The target is the flagellar assembly factor FliW from Acidaminobacter.

Target sequence: MTLVPDELINQTELPGELYFPEGLPGFEDCRHYKLQPVEDMPFYSMICEENEAVGFIVTSPWFWIQGFEVELPDDVCEKIGITSPEEAEVLAIVTVRDPLDASTMNLAAPVAVSLKRRQAAQVVLTSPEWSTRVPLKGEGVAASVGLG

Starting minibinder sequence: MRFPGGLPPTERQRRRHERILYRLADKLPDPAAARARLDRLLRAGELSYHEIFFRFLDAYEASRR

Here is the predicted structure of the unmutated complex.
Amino acid sequence: MTLVPDELINQTELPGELYFPEGLPGFEDCRHYKLQPVEDMPFYSMICEENEAVGFIVTSPWFWIQGFEVELPDDVCEKIGITSPEEAEVLAIVTVRDPLDASTMNLAAPVAVSLKRRQAAQVVLTSPEWSTRVPLKGEGVAASVGLG
Amino acid sequence: MRFPGGLPPTERQRRRHERILYRLADKLPDPAAARARLDRLLRAGELSYHEIFFRFLDAYEASRR
């Protein structure tokens, strides 16, 4: 019936330390990040523990795009230890703008996270459905929304 | 392909997203009324999280004047 005990699911909250086995493109020497919620906002800061000058703002695409869908390559799931959807989280790196709704997220190369293993990798998707600059206040055809 | 059709939204994500909205509602001048409005919007399911978020964020910023 249940493949993952409820207490493991409840204990694997998103904030905390993440290990990137290969780092991020352009920052391959930065592998340990601390992910923290931005208070009362649908964002997280992701700051390199080895060099706090390196950091990113990330968000869950599901907050912004109802019906968001993404397929993770099998080799990425094996690399970071994702064996079921409940263990997975997907985040997009945000380019923050003023006003906030002018911000964009990179859905062409999201960050896949294994909640159980606390490991992550940036994934370059081969699908043409999403761009590197998807507006947070987005509607219409650019979003891949398949609400039947 | 391990997850054909992609990753579905999870209950953990839904609870997390709703928590963000409730925390914002609690910052408004009448939190009980704001929470009740949020309950109705979530139940109706007609607005996305970001649409609700910006409505409540606008209300919060207006209340600070």
């Amino acid at each position: 019936m249940t493949l993952v005990p409820d207490e493991l699911i409840n204990q694997t909250e998103l904030p905390g330390e993440l290990y990137f086995p290969e780092g991020l493109p352009g920052f391959e020497d930065c592998r340990h990040y601390k992910l923290q919620p931005v208070e009362d906002m649908p964002f997280y800061s992701m700051i390199c523990e080895e060099n706090e000058a390196v950091g990113f703002i990330v968000t869950s695409p599901w907050f912004w795009i109802q019906g968001f869908e993404v397929e993770l390559p099998d080799d990425v799931c094996e690399k970071i230890g994702i064996t079921s959807p409940e263990e997975a989280e997907v985040l997009a790196i945000v380019t923050v703008r003023d006003p906030l709704d002018a911000s964009t997220m990179n859905l062409a190369a999201p960050v896949a996270v294994s909640l159980k293993r606390r490991q992550a990798a940036q994934v370059v998707l081969t699908s043409p459905e999403w761009s590197t600059r998807v507006p947070l206040k987005g509607e219409g055809v650019a979003a891949s929304v398949g609400l039947g | 392909m391990r997850f054909p059709g992609g990753l579905p939204p999870t209950e953990r994500q839904r609870r997390r997203h709703e928590r963000i909205l409730y925390r914002l509602a609690d910052k408004l001048p009448d939190p009980a009324a704001a929470r009740a409005r949020l309950d109705r919007l979530l139940r109706a399911g007609e607005l996305s999280y970001h649409e609700i978020f910006f409505r409540f964020l606008d209300a919060y910023e207006a209340s600070r004047r």

All structures and outcomes here are computed predictions, and none has been tested by experiment.

## Variant 1: Ile20 to leucine

Leucine in place of Ile20, in the binder's first helix, scores above the starting design. Isoleucine lies against the target's Met41 and Pro42, and leucine keeps both while also reaching Asp40 and Phe63. The two side chains are the same size, so the benefit probably comes from shape: leucine branches farther from the backbone and may span this largely nonpolar patch more easily. This variant becomes the working design.

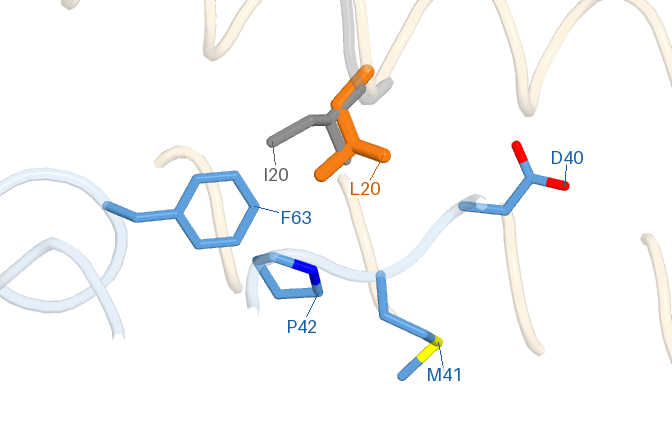
Leucine (orange) in place of Ile20 (gray), with target residues Asp40, Met41, Pro42 and Phe63 in blue. Each close-up shows one of several predicted models, with close polar atoms joined by dashes; the text follows the consensus of the predictions, so the two can differ.

## Variant 2: His17 to phenylalanine

With phenylalanine in place of His17, also in the first helix, the variant scores below the working design. Both rings rest on the target's Trp62 and Phe63, and phenylalanine also touches Ser60. Histidine hydrogen-bonds to that serine in the starting design, so a partly polar ring may suit the site better. His17 stays.

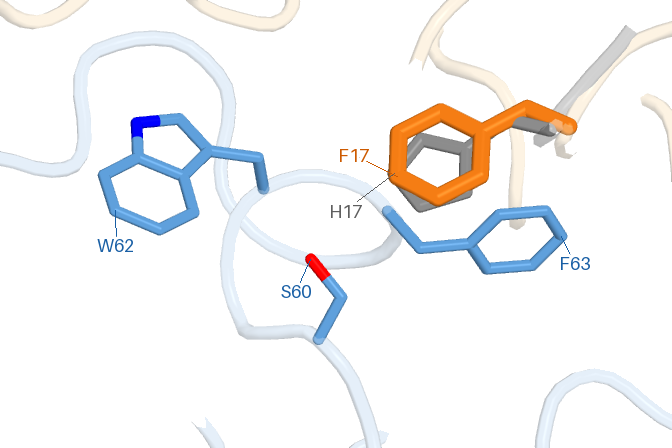
Phenylalanine in place of His17, with target residues Ser60, Trp62 and Phe63.

## Variant 3: Tyr49 to phenylalanine

Phenylalanine in place of Tyr49, in the binder's third helix, scores below the working design and is dropped. The mutation removes only a hydroxyl group, and either ring sits against the target's Phe63. The contacts do not explain the decline.

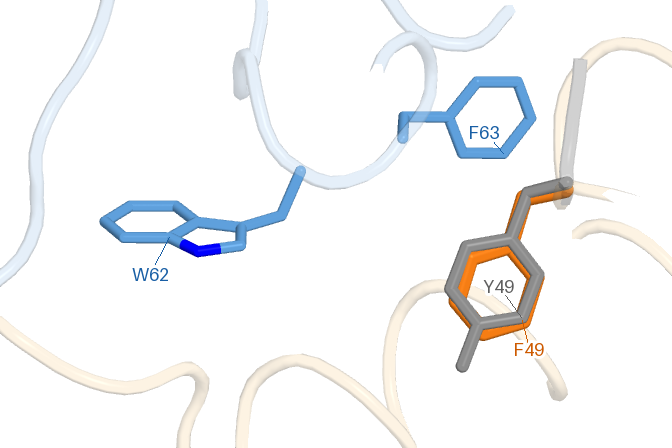
Phenylalanine in place of Tyr49, beside the target's Trp62 and Phe63.

## Variant 4: His50 to methionine

A variant with methionine in place of His50, in the third helix, scores about level with the working design. Histidine touches the target's Phe63, Trp64 and Gly138 and hydrogen-bonds to the backbone of the latter two. Methionine gives up those bonds and leans on Trp64 and Lys137, while the main-chain hydrogen bond to Phe63 persists. The histidine's side-chain bonds thus appear dispensable. The mutation is not carried forward.

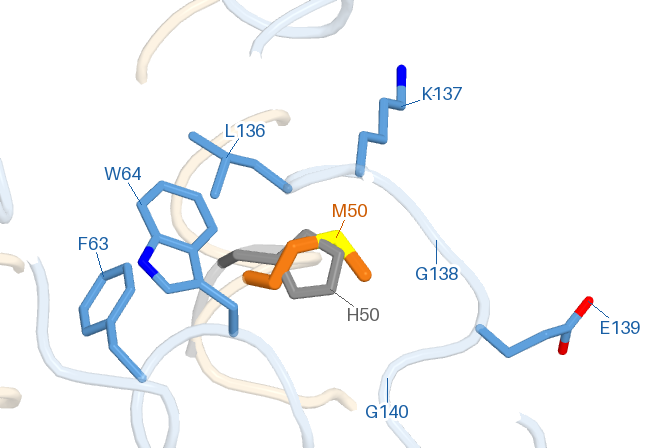
Methionine in place of His50, with target residues including Phe63, Trp64, Lys137 and Gly138.

## Variant 5: Arg16 to leucine

Leucine in place of Arg16, in the first helix, scores below the working design. Arginine forms a salt bridge with the target's Glu89 and a hydrogen bond with Tyr44. Leucine, shorter and uncharged, can make neither and only grazes the target's Asn10 and Tyr44. Losing these polar interactions is the likely cost, and Arg16 is retained.

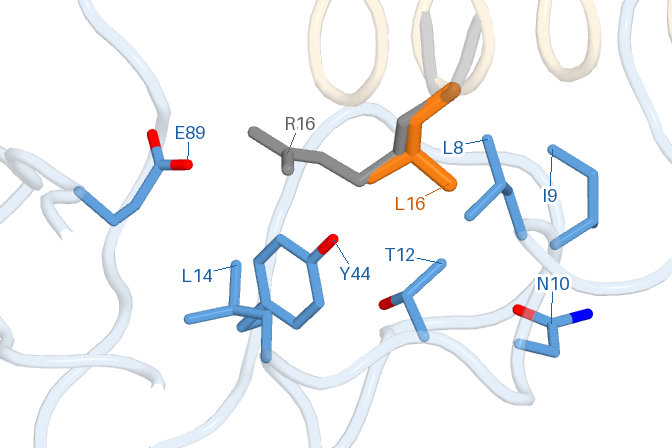
Leucine in place of Arg16, with target residues including Asn10, Tyr44 and Glu89.

## Variant 6: Leu7 to phenylalanine

In the binder's N-terminal loop, phenylalanine in place of Leu7 scores above the working design. Leucine contacts the target's Trp62, Val70, Pro85 and Ala88. Phenylalanine trades the packing against Trp62 and Val70 for Leu72, Cys77 and Ile82, and keeps the main-chain hydrogen bond to Val70. The larger ring appears to fill this hydrophobic pocket more fully. Nearby, the binder's Phe3 gains contact with the target's Cys77 and Thr83, although the binder's Met1 and Arg2 lose some interactions. Phe7 joins Leu20 in the working design.

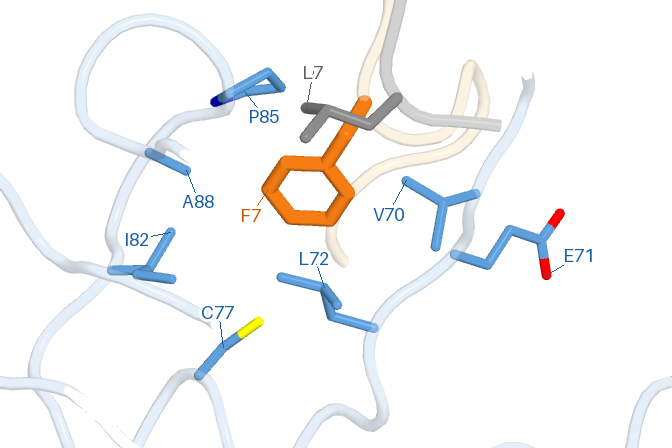
Phenylalanine in place of Leu7, with target residues including Val70, Leu72, Cys77, Ile82, Pro85 and Ala88.

## Variant 7: Tyr49 to phenylalanine, with Phe7

Tested with Phe7 present, phenylalanine in place of Tyr49 again scores below the working design. The ring now touches the target's Trp62 as well as Phe63, so no lost contact accounts for the result. The repeat suggests that the hydroxyl has some value, and tyrosine stays.

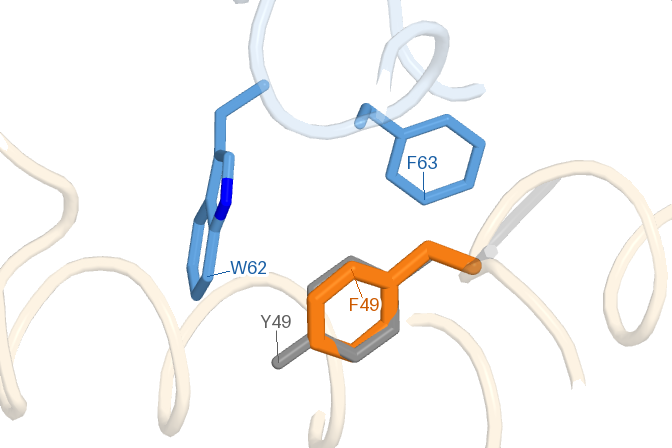
Phenylalanine in place of Tyr49, with target residues Trp62 and Phe63.

## Variant 8: Gly5 to serine

Serine in place of Gly5, in the N-terminal loop, scores far below the working design. Glycine has no consistent contact with the target, whereas serine meets its Gly67 and Glu69, and the binder's pose changes. The binder's Met1 moves onto the target's Leu72, Ile82 and Ser84, while Phe3 leaves the target's Cys77 and Ile82 and Arg2 no longer lies against its Asp74. Glycine, which is kept, may permit a loop conformation that serine disfavors.

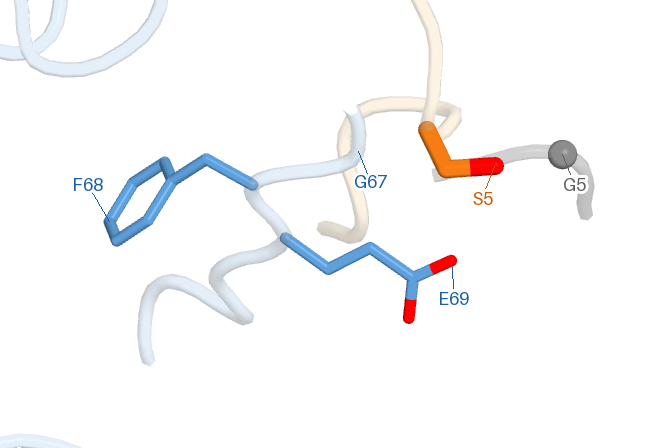
Serine in place of Gly5 near the target's Gly67, Phe68 and Glu69, with the previous binder overlaid on the new pose.

## Variant 9: Pro4 to arginine

With arginine in place of Pro4, in the same loop, the variant scores far below the working design. Proline makes no lasting contact, and arginine only brushes the target's Phe68 and Glu69. The binder shifts much as in variant 8, its Phe3 again parting from the target's Cys77 and Ile82. Proline's rigid ring plausibly helps position its neighbor, and it remains.

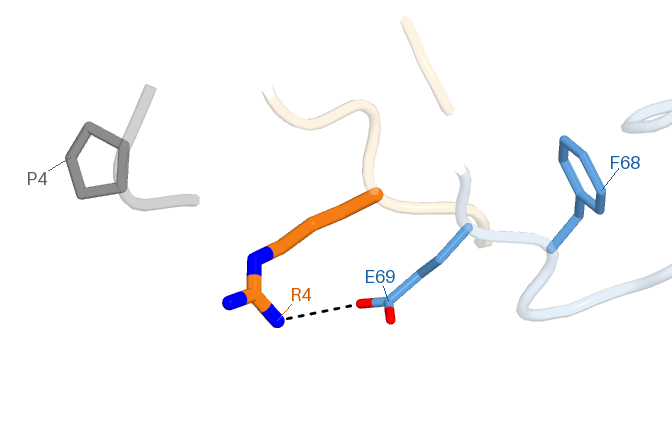
Arginine in place of Pro4 near the target's Phe68 and Glu69, with the previous binder overlaid on the new pose.

## Variant 10: Gly6 to arginine

Arginine in place of Gly6 scores far below the working design and is discarded. This loop glycine skims the target's Val70, Glu71 and Pro85, while arginine makes only faint contact with Glu69. The binder moves, and its Phe3 loses the target's Cys77, Ile82 and Thr83. There may be too little room here for a long side chain, or the loop may need glycine's flexibility.

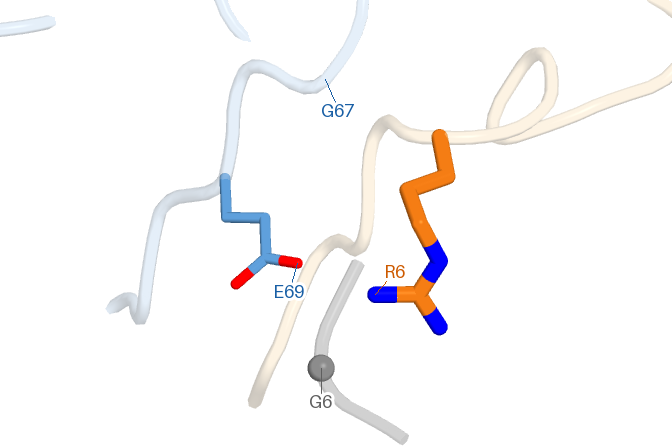
Arginine in place of Gly6 near the target's Gly67 and Glu69, with the previous binder overlaid on the new pose.

## Variant 11: Pro9 to tryptophan

Farther along the loop, tryptophan in place of Pro9 scores far below the working design. Proline rests on the target's Trp62, and tryptophan keeps that contact and adds Pro85. However, the binder resettles with its Phe3 away from the target's Cys77 and Ile82. The extra local contact seems not to compensate for the rearrangement, and Pro9 stays.

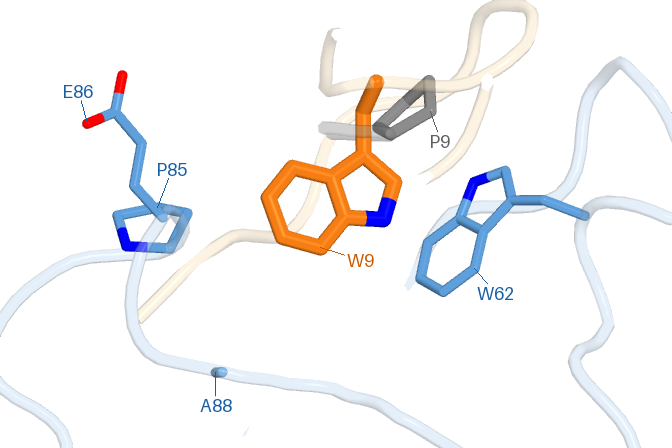
Tryptophan in place of Pro9, with target residues Trp62, Pro85, Glu86 and Ala88.

## Variant 12: Thr10 to isoleucine

The variant carrying isoleucine in place of Thr10 scores far below the working design and is set aside. Threonine lightly touches the target's Pro85 and Glu86, and isoleucine finds no stable partner. The pose changes, again pulling the binder's Phe3 off the target's Cys77 and Ile82. A threonine just ahead of a helix often caps it through its hydroxyl, a possible role that these contacts cannot confirm.

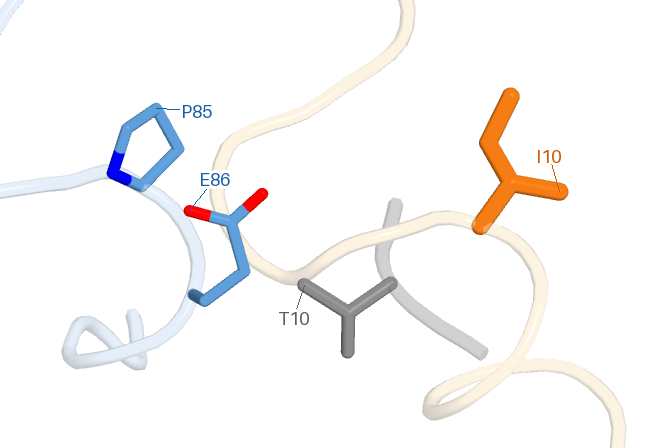
Isoleucine in place of Thr10, with target residues Pro85 and Glu86.

## Variant 13: Phe3 to arginine

Arginine in place of Phe3, in the N-terminal loop, scores far below the working design. Phenylalanine nestles among the target's Cys77, Ile82, Thr83, Ser84 and Pro85. In the altered pose, arginine is out of this site and scarcely reaches the target's Glu69, and the binder's Arg12 loses its bonds to the target's Ala88 and Glu89. A charged group is probably a poor match for this mostly nonpolar surface, and Phe3 is kept.

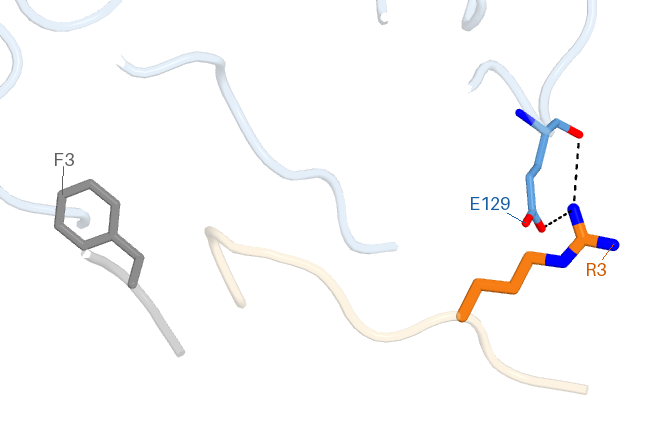
Arginine in place of Phe3, with the target's Glu129 drawn and the previous binder overlaid on the new pose.

## Variant 14: Glu46 to histidine

Histidine in place of Glu46, in the loop before the third helix, scores about the same as the working design. Either residue makes only glancing contact with the target's Gln66, which suggests a peripheral position. The binder's Phe54 loses touch with the target's Lys137 at no evident cost. The working design is unchanged.

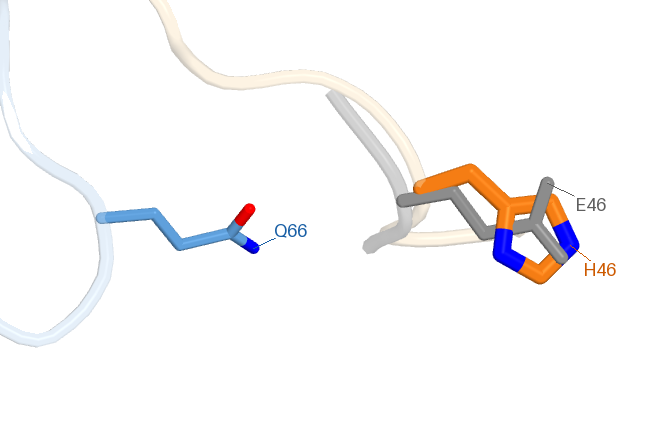
Histidine in place of Glu46, beside the target's Gln66.

## Variant 15: Leu20 to isoleucine

Isoleucine in place of Leu20, reversing the first mutation, scores far below the working design. The side chain keeps the target's Met41 and Pro42 but gives up Asp40 and Phe63, mirroring variant 1. This time the binder also shifts, and its Phe3 comes away from the target's Cys77 and Ile82. Since a helix mutation produces the same loss as several loop mutations, the loop's placement may be sensitive to the fit of the wider interface. Leu20 stays.

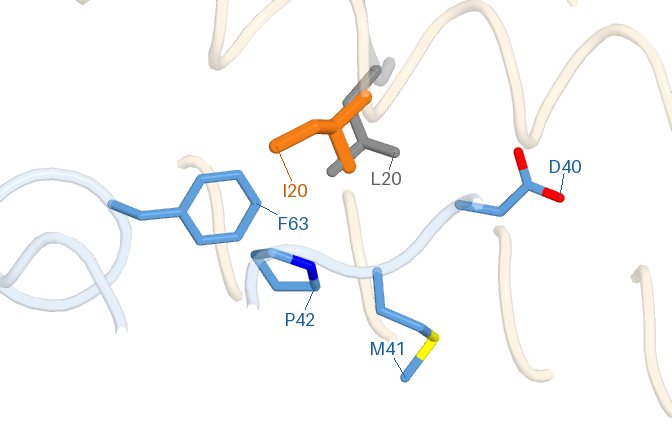
Isoleucine in place of Leu20, with target residues Asp40, Met41, Pro42 and Phe63.

## Variant 16: Phe3 to tyrosine

With tyrosine in place of Phe3, the variant scores below the working design. Of the target residues around phenylalanine, tyrosine holds only Pro85, and the binder's Phe7 also loses the target's Ile82. The added hydroxyl may be too polar or too bulky for the site, in keeping with the larger penalty for arginine. The mutation is not adopted.

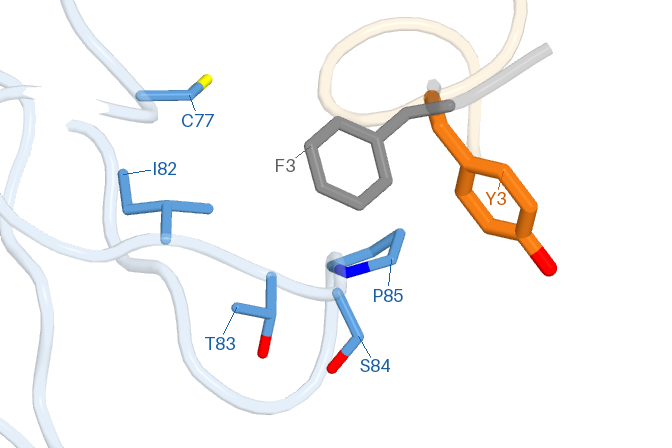
Tyrosine in place of Phe3, with target residues Cys77, Ile82, Thr83, Ser84 and Pro85.

## Variant 17: His50 to glycine

Glycine in place of His50 scores above the working design and is carried forward. It gives up histidine's packing against the target's Phe63, Trp64 and Lys137 and the hydrogen bond to the Trp64 backbone, keeping only the main-chain bond to Phe63. Its neighbors gain instead: the backbones of the binder's Leu47 and Tyr49 hydrogen-bond to the target's Gln66 and Phe63, respectively, and the binder's Phe54 reaches the target's Asp101. Removing the side chain may let the helix settle closer, which would also explain why the bulky methionine brings no gain.

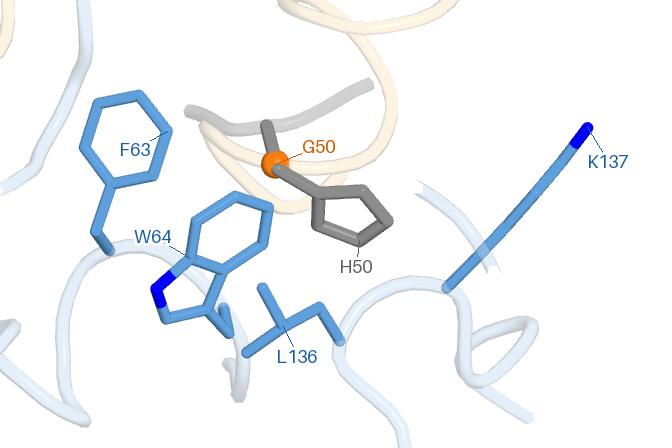
Glycine in place of His50, with target residues Phe63, Trp64, Leu136 and Lys137.

## The final design and what the predictions favor

The best design overall combines phenylalanine in place of Leu7, leucine in place of Ile20 and glycine in place of His50. It scores far above the starting design, and its interface is predicted with confidence.

Final sequence: MRFPGGFPPTERQRRRHERLLYRLADKLPDPAAARARLDRLLRAGELSYGEIFFRFLDAYEASRR

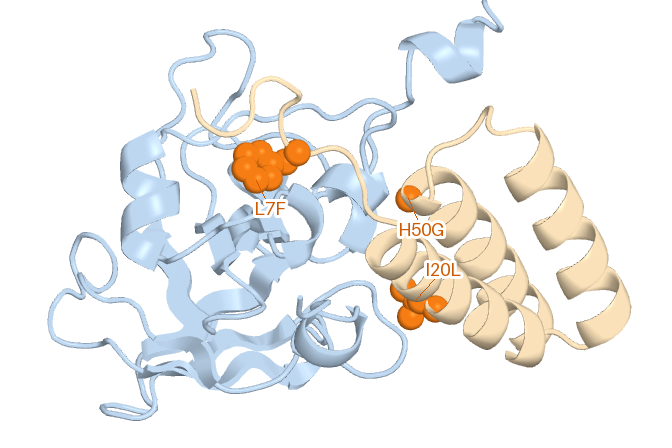
The final complex, with the target in pale blue, the binder in pale orange and the mutated positions 7, 20 and 50 as orange spheres.

In the binder's N-terminal loop, the predictions favor phenylalanine at positions 3 and 7, covering the target's hydrophobic site around Leu72, Cys77, Ile82 and Pro85. In the first helix, they favor arginine at 16 for the target's Glu89 and Tyr44, histidine at 17 against Trp62 and Phe63, and leucine at 20 spanning Met41, Pro42 and Phe63. In the third helix, they favor tyrosine at 49 and glycine at 50, both bonded through the backbone to the target's Phe63. The binder's Phe53 and Phe54 cover the target's Trp64 and Leu100, though no variant tests them.

The predictions argue against polar or charged groups at binder position 3, nonpolar replacements at 16, 17 and 49, and isoleucine at 20. They also favor preserving the binder's Pro4, Gly5, Gly6, Pro9 and Thr10, which touch the target little but probably shape the loop that presents Phe3 and Phe7.